Q: The target is a yippee-like protein from Candida: MGLKYTNYFDNSQYTSPDTQILTCKGCSSHLCLSNLILSDNFSGSSGKALLVEQLINVDIDPVTEDTSMRTGLYKINKVKCQQCKKIVGWRYKKSYSYSESYKEGKFVIEKSYISMSK
The starting binder is a nanobody, numbered sequentially rather than by an antibody scheme: QVQLVESGGGSVQAGGSLRLSCAASGTVSSFYSMGWFRQAPGKEREGVAALLISDGKTYYADSVKGRFTVSLDNAKNTVYLQMNSLKPEDTALYYCAAQEKSWGGDDGYLGKMYWGQGTQVTVSA

Modelled complex:
Amino acid sequence: MGLKYTNYFDNSQYTSPDTQILTCKGCSSHLCLSNLILSDNFSGSSGKALLVEQLINVDIDPVTEDTSMRTGLYKINKVKCQQCKKIVGWRYKKSYSYSESYKEGKFVIEKSYISMSK
Amino acid sequence: QVQLVESGGGSVQAGGSLRLSCAASGTVSSFYSMGWFRQAPGKEREGVAALLISDGKTYYADSVKGRFTVSLDNAKNTVYLQMNSLKPEDTALYYCAAQEKSWGGDDGYLGKMYWGQGTQVTVSA
Repeated sequence: MGLKYTNYFDNSQYTSPDTQILTCKGCSSHLCLSNLILSDNFSGSSGKALLVEQLINVDIDPVTEDTSMRTGLYKINKVKCQQCKKIVGWRYKKSYSYSESYKEGKFVIEKSYISMSK
Repeated sequence: QVQLVESGGGSVQAGGSLRLSCAASGTVSSFYSMGWFRQAPGKEREGVAALLISDGKTYYADSVKGRFTVSLDNAKNTVYLQMNSLKPEDTALYYCAAQEKSWGGDDGYLGKMYWGQGTQVTVSA
């Protein structure tokens, strides 16, 4: 495995010693820090999922999709790991309910596609 | 193979009502949700209303809340959209949609949506 993508979280991005790095299960690319997890009460097509503030080393599919979820109607974009091209979740583009608008611009990553590292 | 057939569109004056129907070719119990989307000329398609098949929970876009009601007749495999207090800005092509079951999540269906052909609703001032 070469280092095709060199974006990494380093010590200056850790805000506490308990912060973990979320990595792509297929290629170990860094995707998120655990302190950027906003909620652990999400679920996706492969199982449990995390709402997170931001991701690195991902591509956001430009094709916007309409979908209905348990909490309402949304426009979303699929999100892929930039290195291995595996779909790992989605980004909320639009919520049609005001009470769900806090999700807009946030990401969901599915836990089955990620690992945590110390 | 899923077929969704909309009906009930037409022209009405502002303040009027219309009821849209969407008949599914198979049993609706095979879907996660059914609902309605709309697209006005020059605009992106937007969500209007939907119903979760498992428990009948409904949700609505803020722009239609209180005016539109989505409902399901399981015996007829048909979802309805009752549209009251119609406004000119409700003018659009209305699509029925159904989303496949096969997902383990409550918040993240990234799977297939089936779409009807659309039925036109025109609301004149």
How does it sit?

A: It lies across the target's strands and loops around residues 66 to 75. Binder framework residues Glu44 and Arg45 form salt bridges with target Lys93 and Asp66, while Phe37 and Ala50 rest on target Leu73. All three CDRs meet target Arg70, and CDR3 also follows the target's Ser43 to Ser45 loop. Every structure and outcome here is computed, with none confirmed by measurement.

Q: How would you label the first candidate, Q99H/G105K/D106W/L110E: beneficial, detrimental or neutral?

A: Strongly detrimental, by prediction. In CDR3, Gln99 hydrogen-bonds to target Thr67 and Ser68, Gly105 pairs with target Gly44's backbone, Asp106 bridges to target Arg70, and Leu110 lies against target Trp90. With all replaced, no reliable pose emerges, so the cause cannot be located.

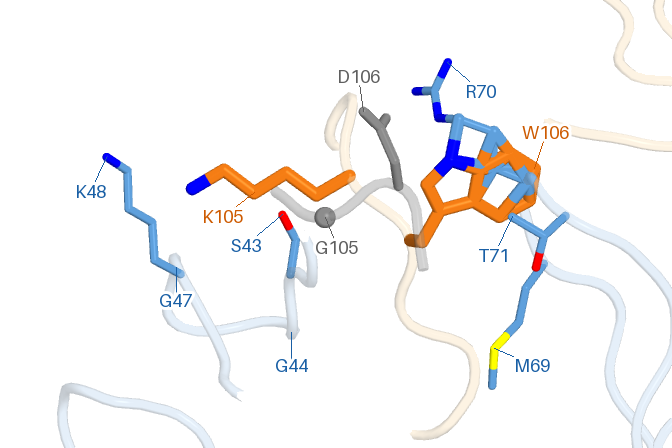
D106W and G105K near target Ser43, Gly44 and Arg70, with old side chains gray, new ones orange and target residues blue. In every panel, a dashed line is a polar contact in that particular model; the description keeps to bonds found in a majority of the models.

Q: Does L52Y/D107Y/L110G make a weaker binder?

A: No, a stronger one is predicted, and it becomes the incumbent. In CDR2, Tyr52 keeps leucine's contact with target Arg70 and adds packing and a backbone hydrogen bond at target Met69. Tyr107 rests on target Ser43, giving up aspartate's salt bridge to Arg70, which binder Asp55 now engages. Gly110 loses target Trp90. Tyrosine's ring and hydroxyl plausibly suit position 52, but the changes share the credit.

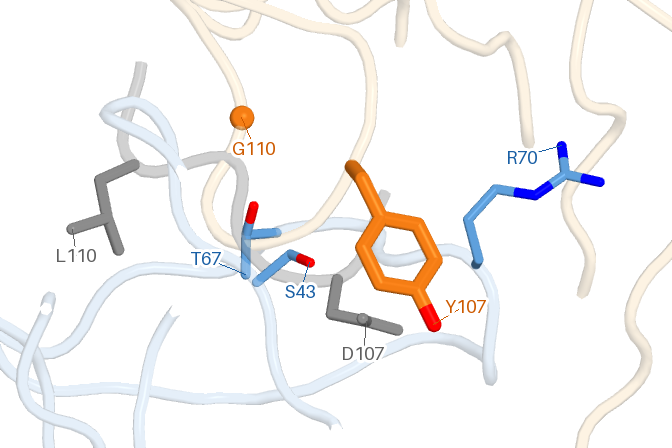
D107Y and L110G with target Ser43, Thr67 and Arg70, the old binder overlaid on the new pose.

Q: Is Y59D/Y107K/G108K/Y109F worse at binding than the incumbent?

A: Yes, it is predicted to be worse. CDR2's Tyr59 spans target Thr71 to Leu73, Tyr96 and Ser97, whereas aspartate reaches only Gly72. Phe109 keeps target Trp90 but shifts toward Met69. Both new lysines approach target Arg70, where like charges may repel.

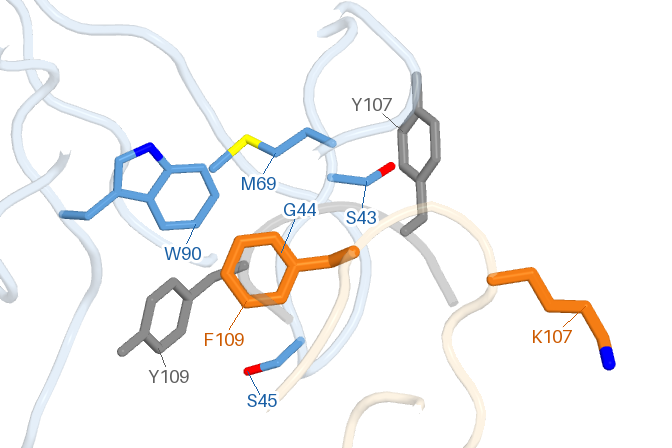
Y109F and Y107K with target Ser43, Met69 and Trp90, the old binder overlaid on the new pose.

Q: Would S33A/Y52A/S54R bind more weakly or more strongly?

A: Far more weakly, the predictions suggest. Ala33 in CDR1 lacks serine's hydrogen bond to target Ser68, and Ala52 loses tyrosine's hold on target Met69 and Arg70. Arg54 puts positive charge beside that arginine, whose bridge to binder Asp55 disappears. Any of these could contribute.

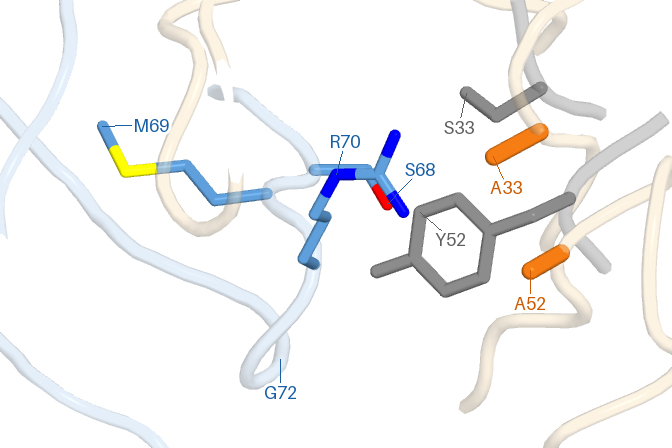
Y52A and S33A beside target Ser68, Met69 and Arg70.

Q: Is complex formation favoured or disfavoured by G108D?

A: Disfavoured, as modelled. Gly108 in CDR3 only grazes the target, and aspartate finds no lasting partner. Binder Tyr107 leaves target Ser43, and binder Glu44 switches from target Lys93 to Lys75. An unpaired charge may be unsettling the loop.

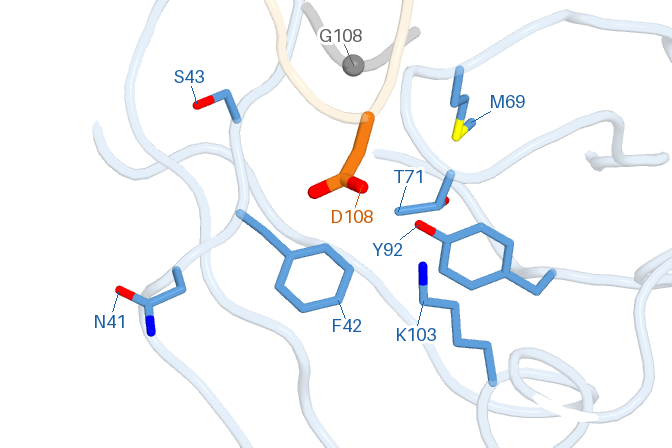
G108D with target Phe42, Ser43 and Met69.

Q: Which label fits Y52Q/W103S/G108L/Y109K?

A: Detrimental is the prediction. Gln52 loses the hydrogen bond to target Met69, and Lys109 abandons tyrosine's packing against target Ile76, Lys78 and Trp90. Positions 103 and 108 contribute little contact before or after, so the lost rings at 52 and 109 are the likelier causes.

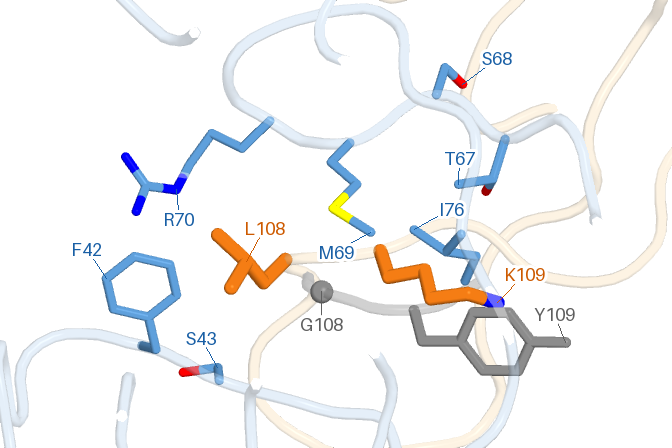
Y109K and G108L with target Thr67, Met69 and Ile76.

Q: Does W103R weaken binding?

A: No, predicted binding is essentially unchanged, and the incumbent stays. Tryptophan and arginine both merely brush target Ser45 and Ser46, so this CDR3 position seems peripheral.

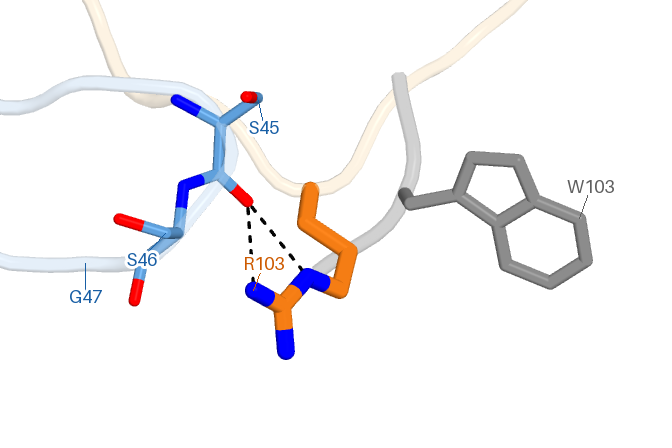
W103R near target Ser45 and Ser46, the old binder overlaid on the new pose.

Q: Is S33P/Y52R/D55E/G108I a worse binder than the incumbent?

A: Yes, much worse in the predictions. Pro33 touches target Ser68 without serine's hydrogen bond. Arg52 still bonds to target Met69's backbone but brings positive charge against target Arg70, while Glu55 fails to keep aspartate's salt bridge there. Ile108 adds little. Keeping the backbone bond at 52 apparently cannot offset the rest.

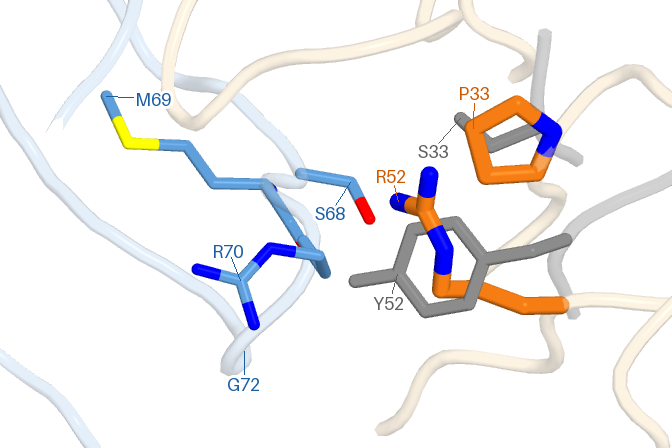
Y52R and S33P beside target Ser68, Met69 and Arg70.

Q: Would Y59N bind more weakly or more strongly?

A: More strongly, as computed, making it the incumbent. Asparagine gives up most of tyrosine's broad contact but stays against target Gly72 and hydrogen-bonds to target Arg70's backbone, as binder Lys57 now does too. These bonds may compensate, though the contacts alone do not explain the gain.

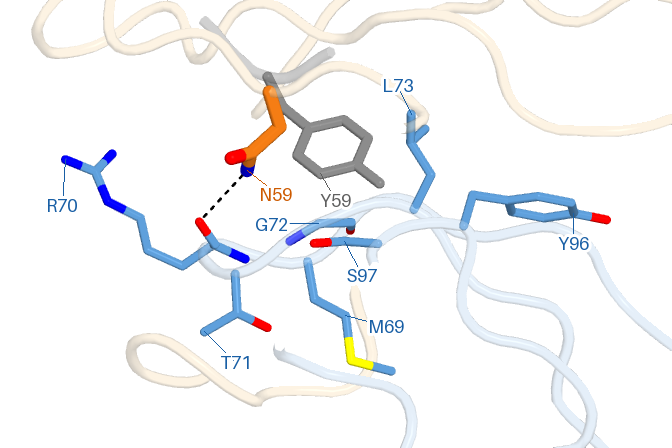
Y59N with target Arg70, Gly72, Leu73 and Tyr96.

Q: Does S54D favour or disfavour the complex?

A: Neither, by prediction, so it is not kept. Serine in CDR2 only skims target Arg70, while aspartate forms a salt bridge. With binder Asp55 already paired there, another acid may add little.

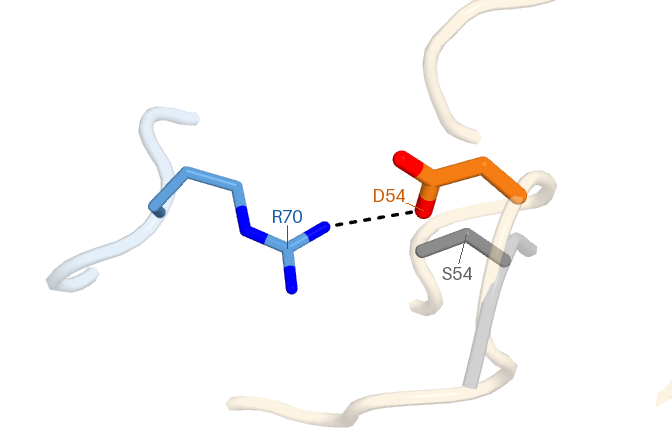
S54D beside target Arg70.

Q: Is K57R/N59Y/G105S beneficial, detrimental or neutral?

A: Neutral in the predictions, leaving the incumbent in place. Arg57 keeps lysine's bond to target Arg70's backbone. Tyr59 trades asparagine's bond for packing on target Thr71 to Leu73, and position 105 stays out of contact. Binder Tyr52 gains a bond to target Gly72's backbone while binder Asp55 loses its salt bridge, so gains and losses may cancel.

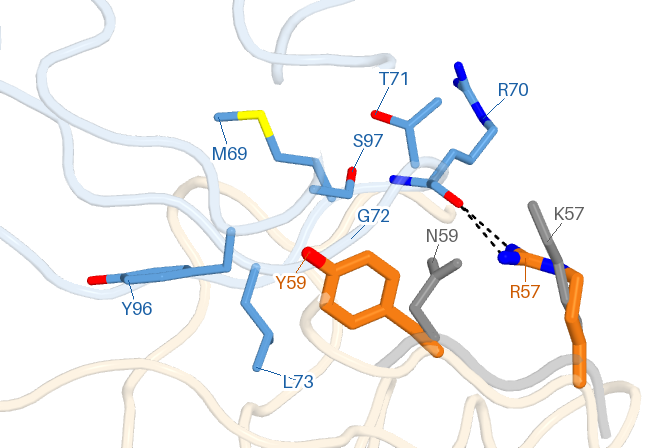
N59Y and K57R along target Arg70 to Leu73.

Q: Does Y32L/S102T/G110F make a weaker binder?

A: No, modelled binding is about the same, and the changes are dropped. Leu32 loses tyrosine's bond to target Arg70's backbone, and Thr102 loses a faint touch on target Ser45. Phe110 gains packing against target Met69 and Trp90, which may balance the loss in CDR1.

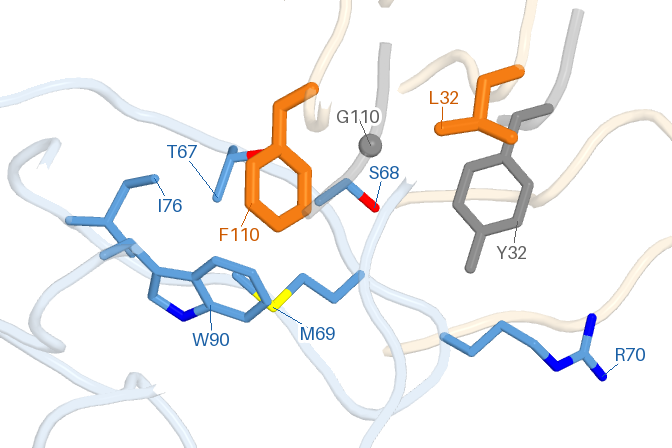
G110F and Y32L with target Met69, Arg70 and Trp90.

Q: Is Y32F/S102Y/Y107F/G108M worse than the incumbent?

A: No, they are predicted to be comparable, so the incumbent remains. Phe32 replaces tyrosine's hydrogen bond with packing on target Met69 and Arg70, and Tyr102 settles against target Ser45. Positions 107 and 108 remain marginal, so a larger neutral residue at 108 can apparently be tolerated.

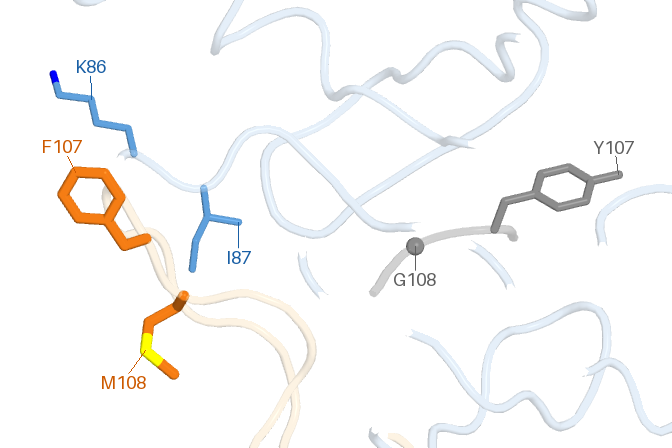
Y107F and G108M with target Lys86 and Ile87, the old binder overlaid on the new pose.

Q: Would K57R/N59Y/W103R/Y109F bind more weakly or more strongly?

A: More strongly, according to the predictions, and it becomes the incumbent. Arg57 and Tyr59 sit as they do with G105S, and position 103 remains out of contact. Phe109 gives up tyrosine's contacts with target Glu65 and Lys78, packing instead on Met69 alongside Ile76 and Trp90. That nonpolar patch suits a plain ring. Since K57R/N59Y/G105S and W103R are each neutral, Y109F is a plausible contributor, but it is never tested alone and also appears in a weaker candidate.

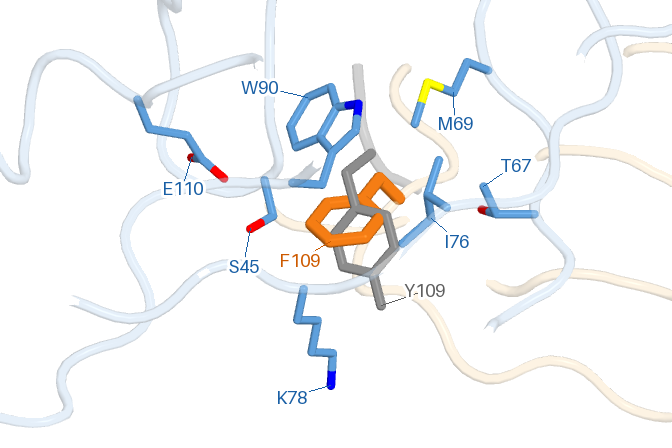
Y109F among target Met69, Ile76 and Trp90.

Q: Is complex formation favoured or disfavoured by S33D/D106E/F109L/G110P?

A: Heavily disfavoured, as predicted. The changes replace Ser33, which bonds to target Ser68, and Phe109, which covers the nonpolar patch. Positions 106 and 110 have no stable contact to lose, though proline could constrain CDR3. No dependable pose results, so these explanations are tentative.

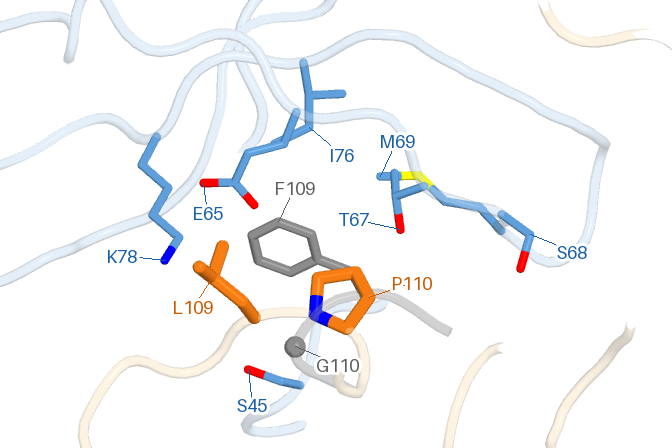
F109L and G110P with target Ser68, Met69 and Ile76, the variant overlaid on the earlier design's pose.

Q: What label does M113K get?

A: Detrimental, by prediction. Methionine in CDR3 only grazes target Asp66, whereas lysine bridges to target Glu65 and presses against Asp66 and Thr67. Binder Gln99 meanwhile loses a hydrogen bond to target Ser68. That disturbance may outweigh the new salt bridge.

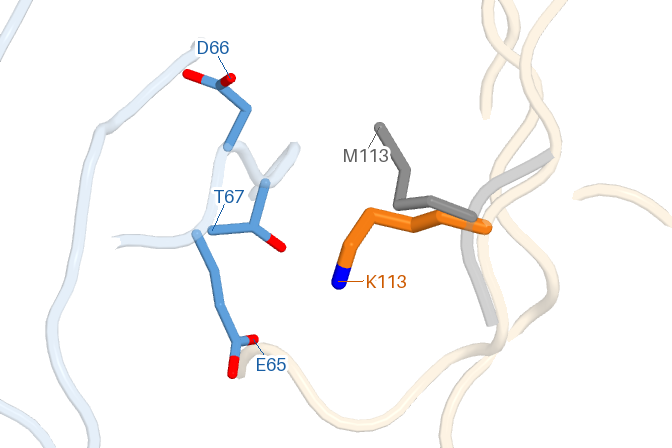
M113K beside target Glu65, Asp66 and Thr67.

Q: Which design is best overall?

A: The one carrying L52Y/K57R/W103R/D107Y/Y109F/L110G, with position 59 back to tyrosine. It has a confidently modelled interface and is predicted to bind far better than the start.
Its sequence is: QVQLVESGGGSVQAGGSLRLSCAASGTVSSFYSMGWFRQAPGKEREGVAALYISDGRTYYADSVKGRFTVSLDNAKNTVYLQMNSLKPEDTALYYCAAQEKSRGGDYGFGGKMYWGQGTQVTVSA

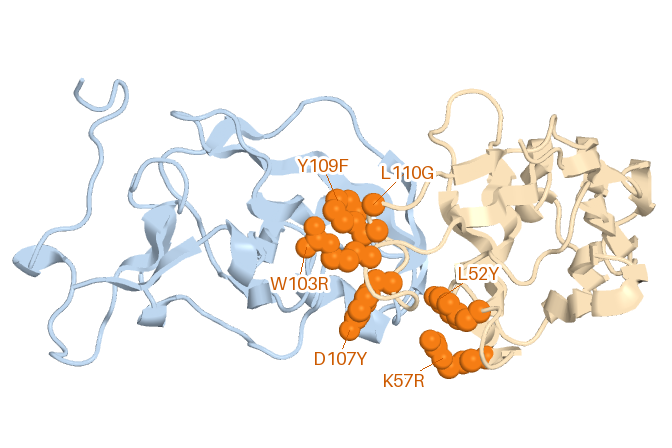
The whole final complex, with the target pale blue, the binder pale orange and side chains that differ from the start as orange spheres.

Q: What does this target want from a binder?

A: The predictions favour a close fit along target Asp66 to Leu73. On the binder, that means small, hydrogen-bonding Ser33 and Gln99 facing target Ser68, Tyr52 bonding to the target's backbone, and lysine or arginine at 57 reaching target Arg70's backbone. Position 59 accepts asparagine or tyrosine, depending on context. An aromatic ring at 109 suits target Ile76 and Trp90, with phenylalanine also covering Met69. Framework residues Phe37, Glu44, Arg45 and Asp62 support the interface but are never varied, while position 103 appears tolerant.

The predictions argue against Asp108 and Lys113, and, less certainly because the changes come in groups, against replacing Ser33 or Tyr52, removing the ring at 109, or placing positive charge beside target Arg70's side chain. An added salt bridge is no guarantee: neither S54D nor M113K improves predicted binding.